The target is a bacterial calcium-binding protein: MGNDGFRLFGSDIASTRTITDFSVADDRIDLARGIFSALPAIGALNAANFIIGTAAQDADDYLVYNSGGGELYYDADGNGAAAAVKVALLSAGLAMTSADFMVY

The starting binder is a nanobody: QVQLVESGGGSVQAGGSLRLSCAASGYTSSIFAYGWFRQAPGKEREGVAALFPKLKGTYYADSVKGRFTVSLDNAKNTVYLQMNSLKPEDTALYYCAATKSTYVLFDHIDDFDYWGQGTQVTVSA

The site centers on target Phe9, in a loop flanked by the Gly34–Ile35 loop and a strand bearing Val85. The nanobody surrounds Phe9 with Phe32 from CDR1, Phe52 and Leu55 from CDR2, and Leu105 from CDR3. Numbering is sequential along each chain and follows no antibody scheme. All structures and binding effects here are computed rather than measured, and may be mistaken.

The first variant is F32L+G57N+Y103W. Binder Phe32 rests on target Phe9, Gly57 grazes target Gly34 and Ile35, and Tyr103 lies against target Arg17. The combination is predicted to bind far worse than the start. No reliable complex emerges, and the blame cannot be divided among the three mutations.

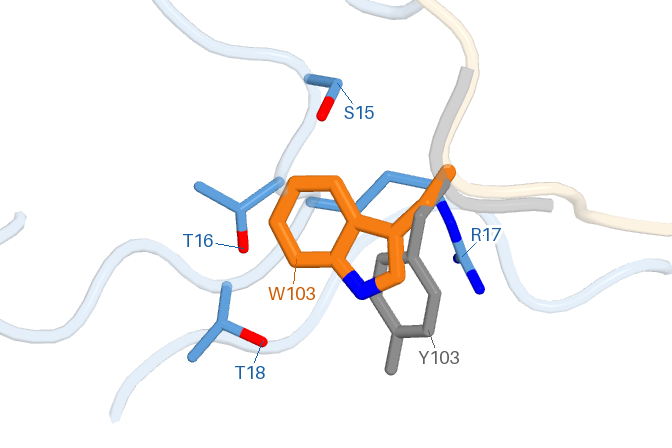
Y103W overlaid on the earlier pose near target Arg17 and Thr18, with the old side chain gray, the new one orange and target residues blue. In every panel, a dashed line is a polar contact in that particular model; only those that persist from model to model count as bonds in the text.

F32H changes only the binder ring that meets target Phe9. This is expected to hurt. The binding mode becomes uncertain, perhaps because a smaller, more polar ring is a poorer partner for phenylalanine.

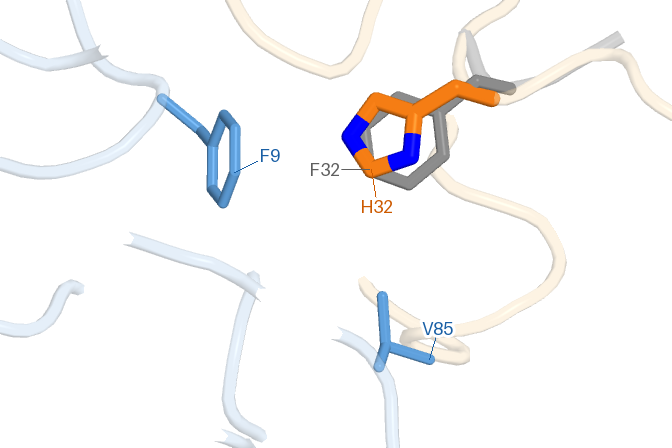
F32H beside target Phe9 and Val85.

F32L+G57S+L105R alters the binder's Phe32 and Gly57 again, along with Leu105, which touches target Phe9 and Ser15. It underperforms badly in silico, with no dependable placement. Removing a ring and adding a charge around Phe9 may both be costly.

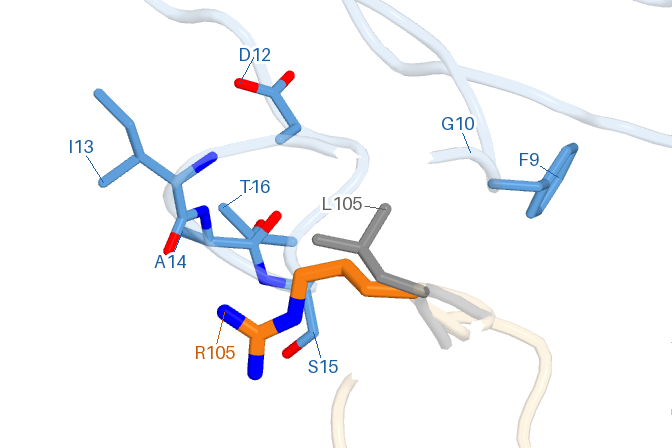
L105R overlaid on the earlier pose, near target Phe9, Asp12 and Ser15.

L55I+G57T+F106I introduces three beta-branched residues. Binder Leu55 contacts target Phe9 and Val85, Gly57 skims the Ile35 loop, and Phe106 covers target Gly10 and Ser11 while pairing its backbone with that of Phe9. The variant is far inferior by the score, and its pose is unresolved. Branching close to the backbone may fit poorly, though no single mutation is isolated.

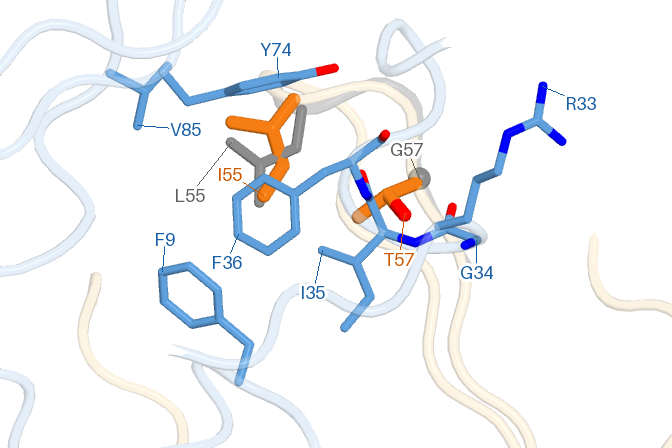
L55I and G57T overlaid on the earlier pose, near target Phe9, Gly34, Ile35 and Val85.

T102F replaces a binder threonine that hydrogen-bonds to target Arg17. It is predicted to strengthen binding and is carried forward. The new ring lies on target Lys86, Val87 and Ala88, and burying this strand surface probably repays the lost polar bond. Elsewhere, binder Lys54, Leu55 and Val104 gain contacts with target Val85, Val87 and Phe9, respectively, while binder Lys56 loses a backbone hydrogen bond to target Ser37.

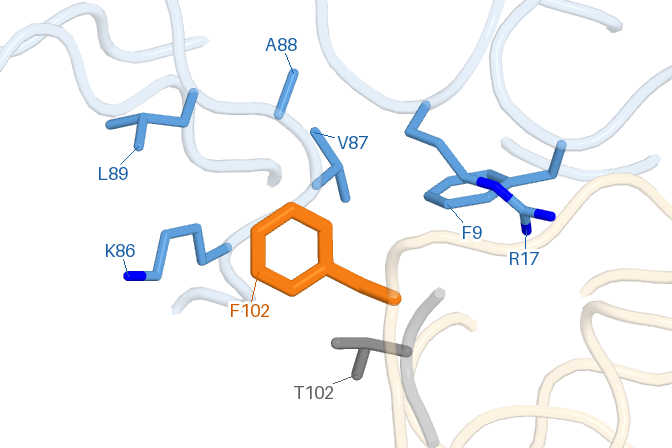
T102F with target Arg17, Lys86, Val87 and Ala88.

On that background, F52R exchanges the binder ring that bridges target Phe9 and Ile35. Predicted binding is much weaker, and no convincing arrangement is found. A charge would presumably be hard to bury between two hydrophobic side chains.

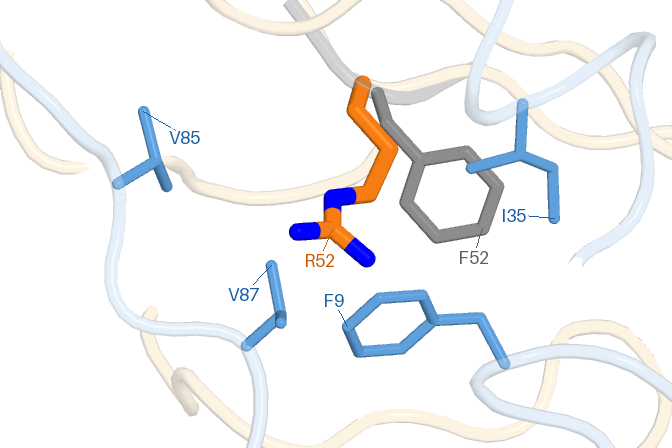
F52R overlaid on the earlier pose, near target Phe9 and Ile35.

F106L substitutes the binder ring over target Gly10 and Ser11. It is expected to hurt severely. The leucine only brushes target Phe9 and Gly10, and the backbone hydrogen bond disappears. Binder Val104 and Leu105 also come off Phe9, and binder Tyr59 leaves target Tyr104, suggesting that the ring seats its neighbors too.

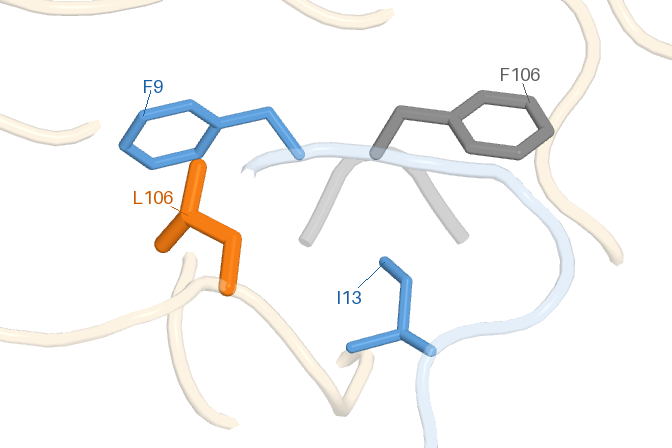
F106L near target Phe9 and Ile13, with the old binder overlaid on the new pose.

Y59Q changes a binder tyrosine that touches target Gly10, Ala32, Ile35 and Tyr104, hydrogen-bonding to the last. The variant is predicted to bind worse. Glutamine keeps only the Ile35 contact, probably because it lacks the breadth to span these loops.

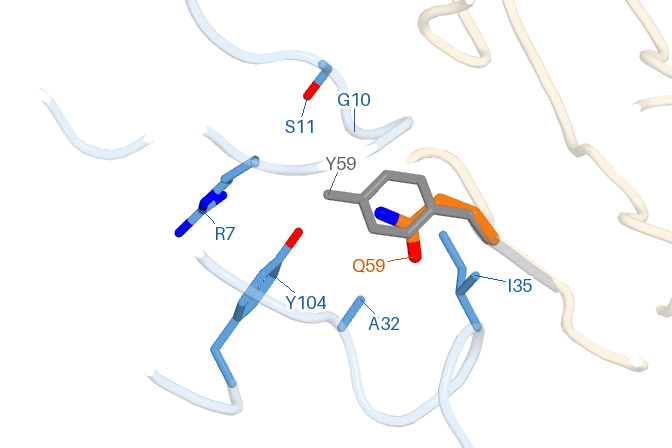
Y59Q among target Gly10, Ala32, Ile35 and Tyr104.

K56R+G57A+Y103L involves two light binder contacts, Lys56 with target Ser37 and Gly57 with target Gly34 and Ile35, plus Tyr103, now against target Arg17 and Thr18. It greatly underperforms the best design so far in silico. Ala57 reaches Ile35, but neither Arg56 nor Leu103 holds a contact, and binder Leu55 leaves target Val87. Binder Thr58 also loses its backbone hydrogen bonds to Gly34 and Ile35. The added methyl may wedge the backbones apart, although the other mutations could contribute.

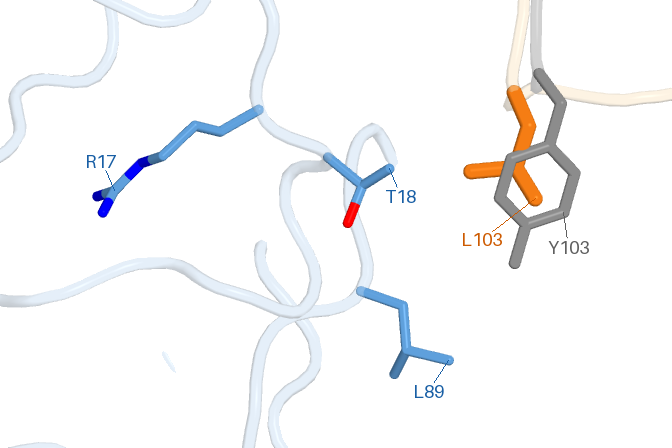
Y103L with target Arg17, Thr18 and Leu89.

F52M puts a flexible, nonpolar chain in place of the ring between target Phe9 and Ile35. By the score it is far inferior, and it has no trustworthy pose. With arginine also disfavored, the position seems to need aromatic shape as well as hydrophobicity.

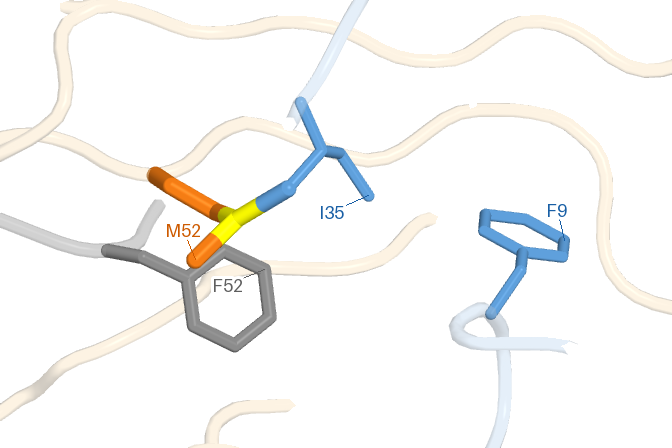
F52M beside target Phe9 and Ile35.

F102L trims the binder side chain lying along target Lys86, Val87 and Ala88. Predicted binding is about unchanged, and Phe102 stays. Leucine retains only Lys86, and binder Val104 slips off target Phe9. The contacts do not explain why these losses cost so little.

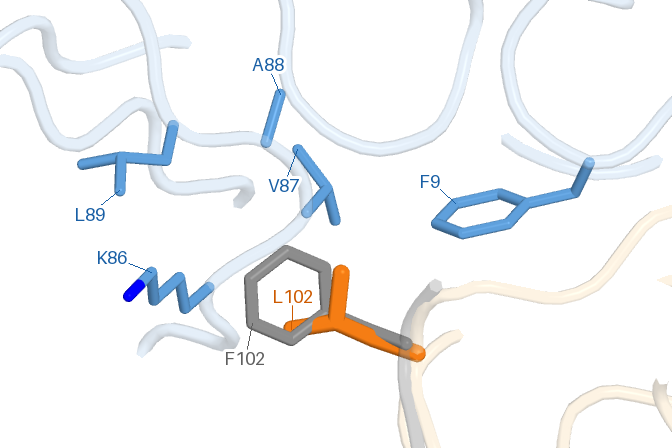
F102L with target Phe9, Lys86, Val87 and Ala88.

Y103R places a positive charge where the binder's tyrosine meets target Arg17 and Thr18. It performs about equally in silico and is not adopted. The arginine just grazes target Leu89, and binder Asp111 loses its salt bridge to Arg17, so this edge appears to contribute little here.

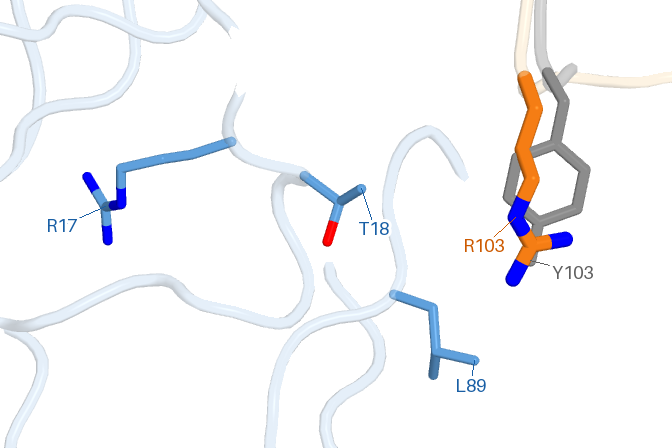
Y103R near target Arg17, Thr18 and Leu89.

K54R+V104M+L105F enlarges three binder residues: Lys54 on target Val85, Val104 on target Phe9, and Leu105 on target Phe9 and Gly10. Together they are expected to help, and this becomes the best design so far. Arg54 and Met104 keep the same partners, while Phe105 touches Phe9 and target Asp12. Binder His108 now contacts and hydrogen-bonds to Asp12, and binder Lys56 regains its bond to target Ser37, though the salt bridge to target Arg17 goes. Fuller coverage of the Phe9 loop may explain the gain.

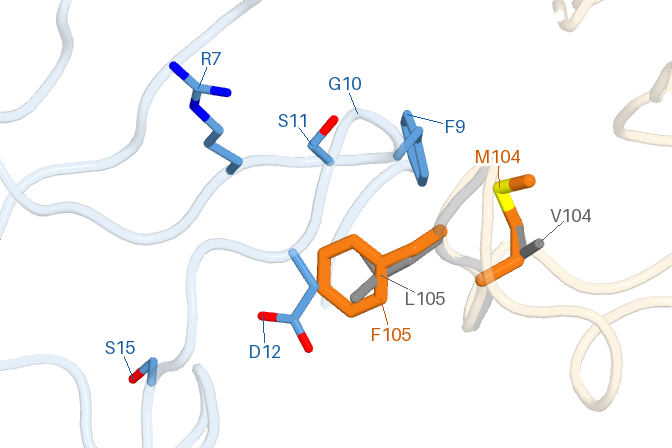
L105F and V104M with target Phe9, Gly10 and Asp12.

Y103R is tried again in this setting, where the tyrosine only skims target Leu89. This time it is predicted to bind far worse, and no settled complex results. So light a contact does not explain the drop; perhaps the remodelled CDR3 depends on the tyrosine for its shape.

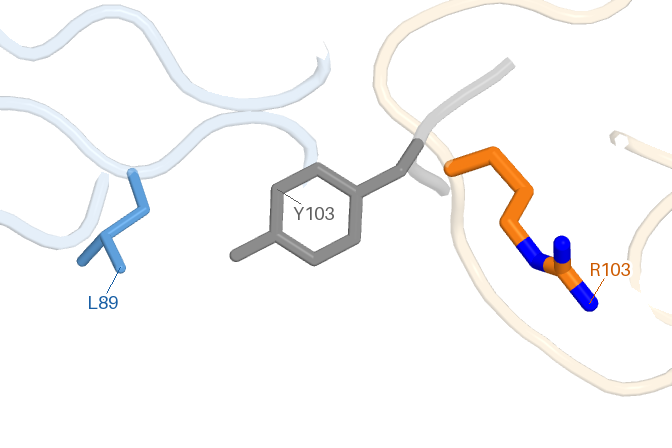
Y103R beside target Leu89.

Y59P removes the binder ring spanning target Gly10, Ala32, Ile35 and Tyr104. The mutation is predicted to weaken binding sharply, leaving the pose uncertain. Besides giving up that surface, proline may distort the adjacent backbone at binder Thr58.

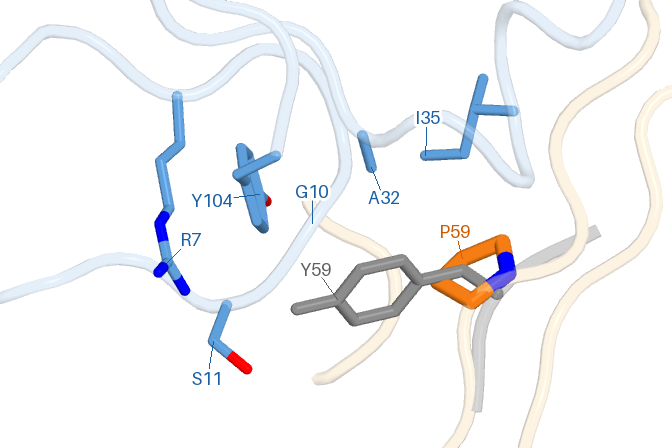
Y59P overlaid on the earlier pose, among target Gly10, Ala32, Ile35 and Tyr104.

F105H makes the binder ring against target Phe9 and Asp12 more polar. It outperforms the best design so far in silico and is kept. Histidine preserves both contacts and adds a hydrogen bond to the backbone of target Arg7, the likely source of the advantage.

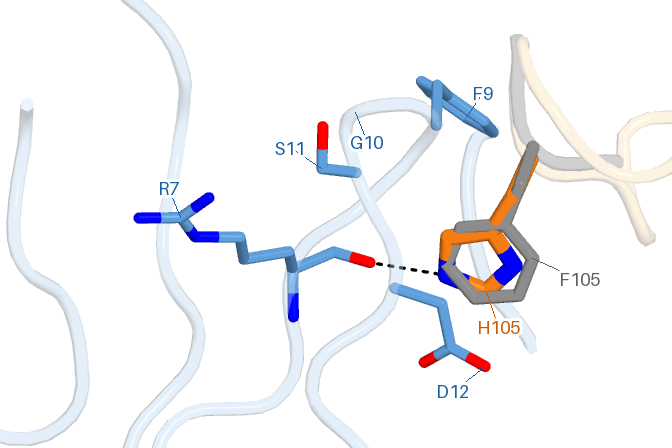
F105H with target Arg7, Phe9 and Asp12.

M104V restores the original valine where binder Met104 touches target Phe9. The reversion is inferior by the score, which supports methionine in its own right. Valine still contacts Phe9, so the partners alone give no explanation, but the longer chain may mold better to the ring.

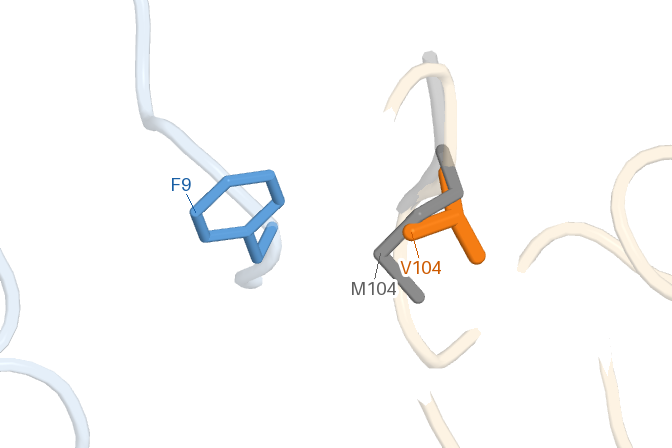
M104V beside target Phe9.

R54W+G57Y+F102V changes binder Arg54 on target Val85, Gly57 beside target Gly34 and Ile35, and Phe102, which now reaches target Phe9 as well as the Lys86–Ala88 strand. It is expected to hurt greatly and yields no credible pose. Crowding at position 57 is one plausible cause, and lost coverage at 102 another.

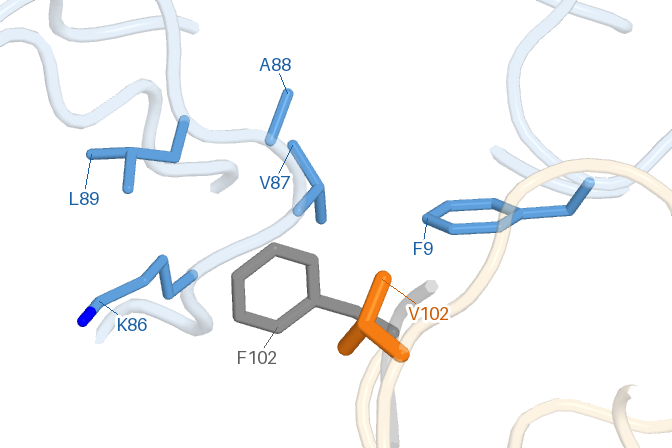
F102V overlaid on the earlier pose, near target Phe9, Lys86, Val87 and Ala88.

L55Y+T58N+H105E replaces binder Leu55, nestled among target Phe9, Tyr74, Val85 and Val87; Thr58, paired with target Gly34 and Ile35; and His105, against target Arg7, Phe9 and Asp12. This variant is predicted to bind much worse, and its geometry cannot be trusted. Tyrosine may overfill the leucine's space, and glutamate may repel Asp12, but neither is tested alone.

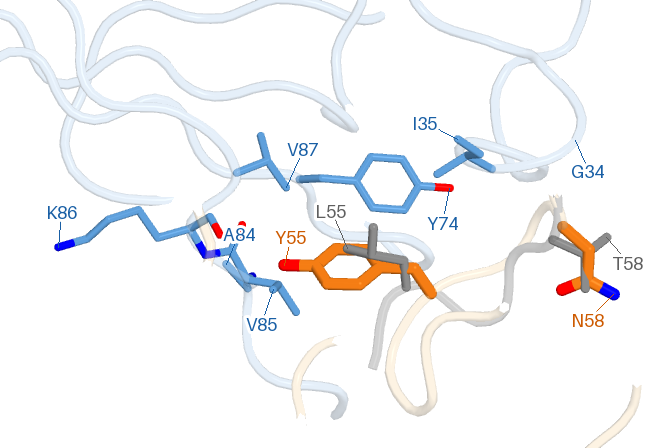
L55Y and T58N overlaid on the earlier pose, near target Gly34, Ile35, Tyr74 and Val85.

The best design overall carries K54R+T102F+V104M+L105H, has a confidently modelled interface, and is predicted to bind far better than the start: QVQLVESGGGSVQAGGSLRLSCAASGYTSSIFAYGWFRQAPGKEREGVAALFPRLKGTYYADSVKGRFTVSLDNAKNTVYLQMNSLKPEDTALYYCAATKSFYMHFDHIDDFDYWGQGTQVTVSA

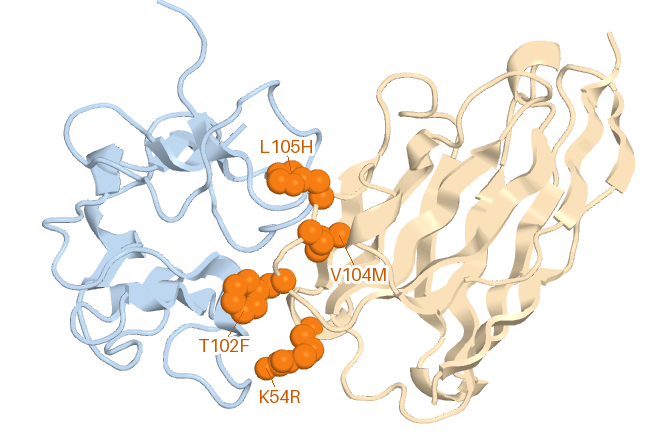
The final complex, with the target pale blue, the binder pale orange and the side chains that differ from the start as orange spheres.

The predictions favor a binder that encloses target Phe9 in closely fitting, mostly hydrophobic side chains: phenylalanines at 32 and 52, leucine at 55 and methionine at 104. A sizeable hydrophobe at binder position 102, phenylalanine or leucine, extends the interface onto the target strand around Lys86. At binder position 105 they prefer histidine, which both packs and hydrogen-bonds. The binder's Tyr59 and Phe106 supply broad rings over the target loops, while Thr58 and Phe106 pair with the target backbone.

They disfavor trading the rings at binder positions 52, 59 and 106 for nonaromatic side chains, or making position 32 polar. Binder Gly57 is prudent to keep, since every variant that changes it fares far worse, although always with other mutations present. Even a lightly engaged residue such as binder Tyr103 calls for care, because a substitution predicted to be harmless in one background can be costly once its neighbors change.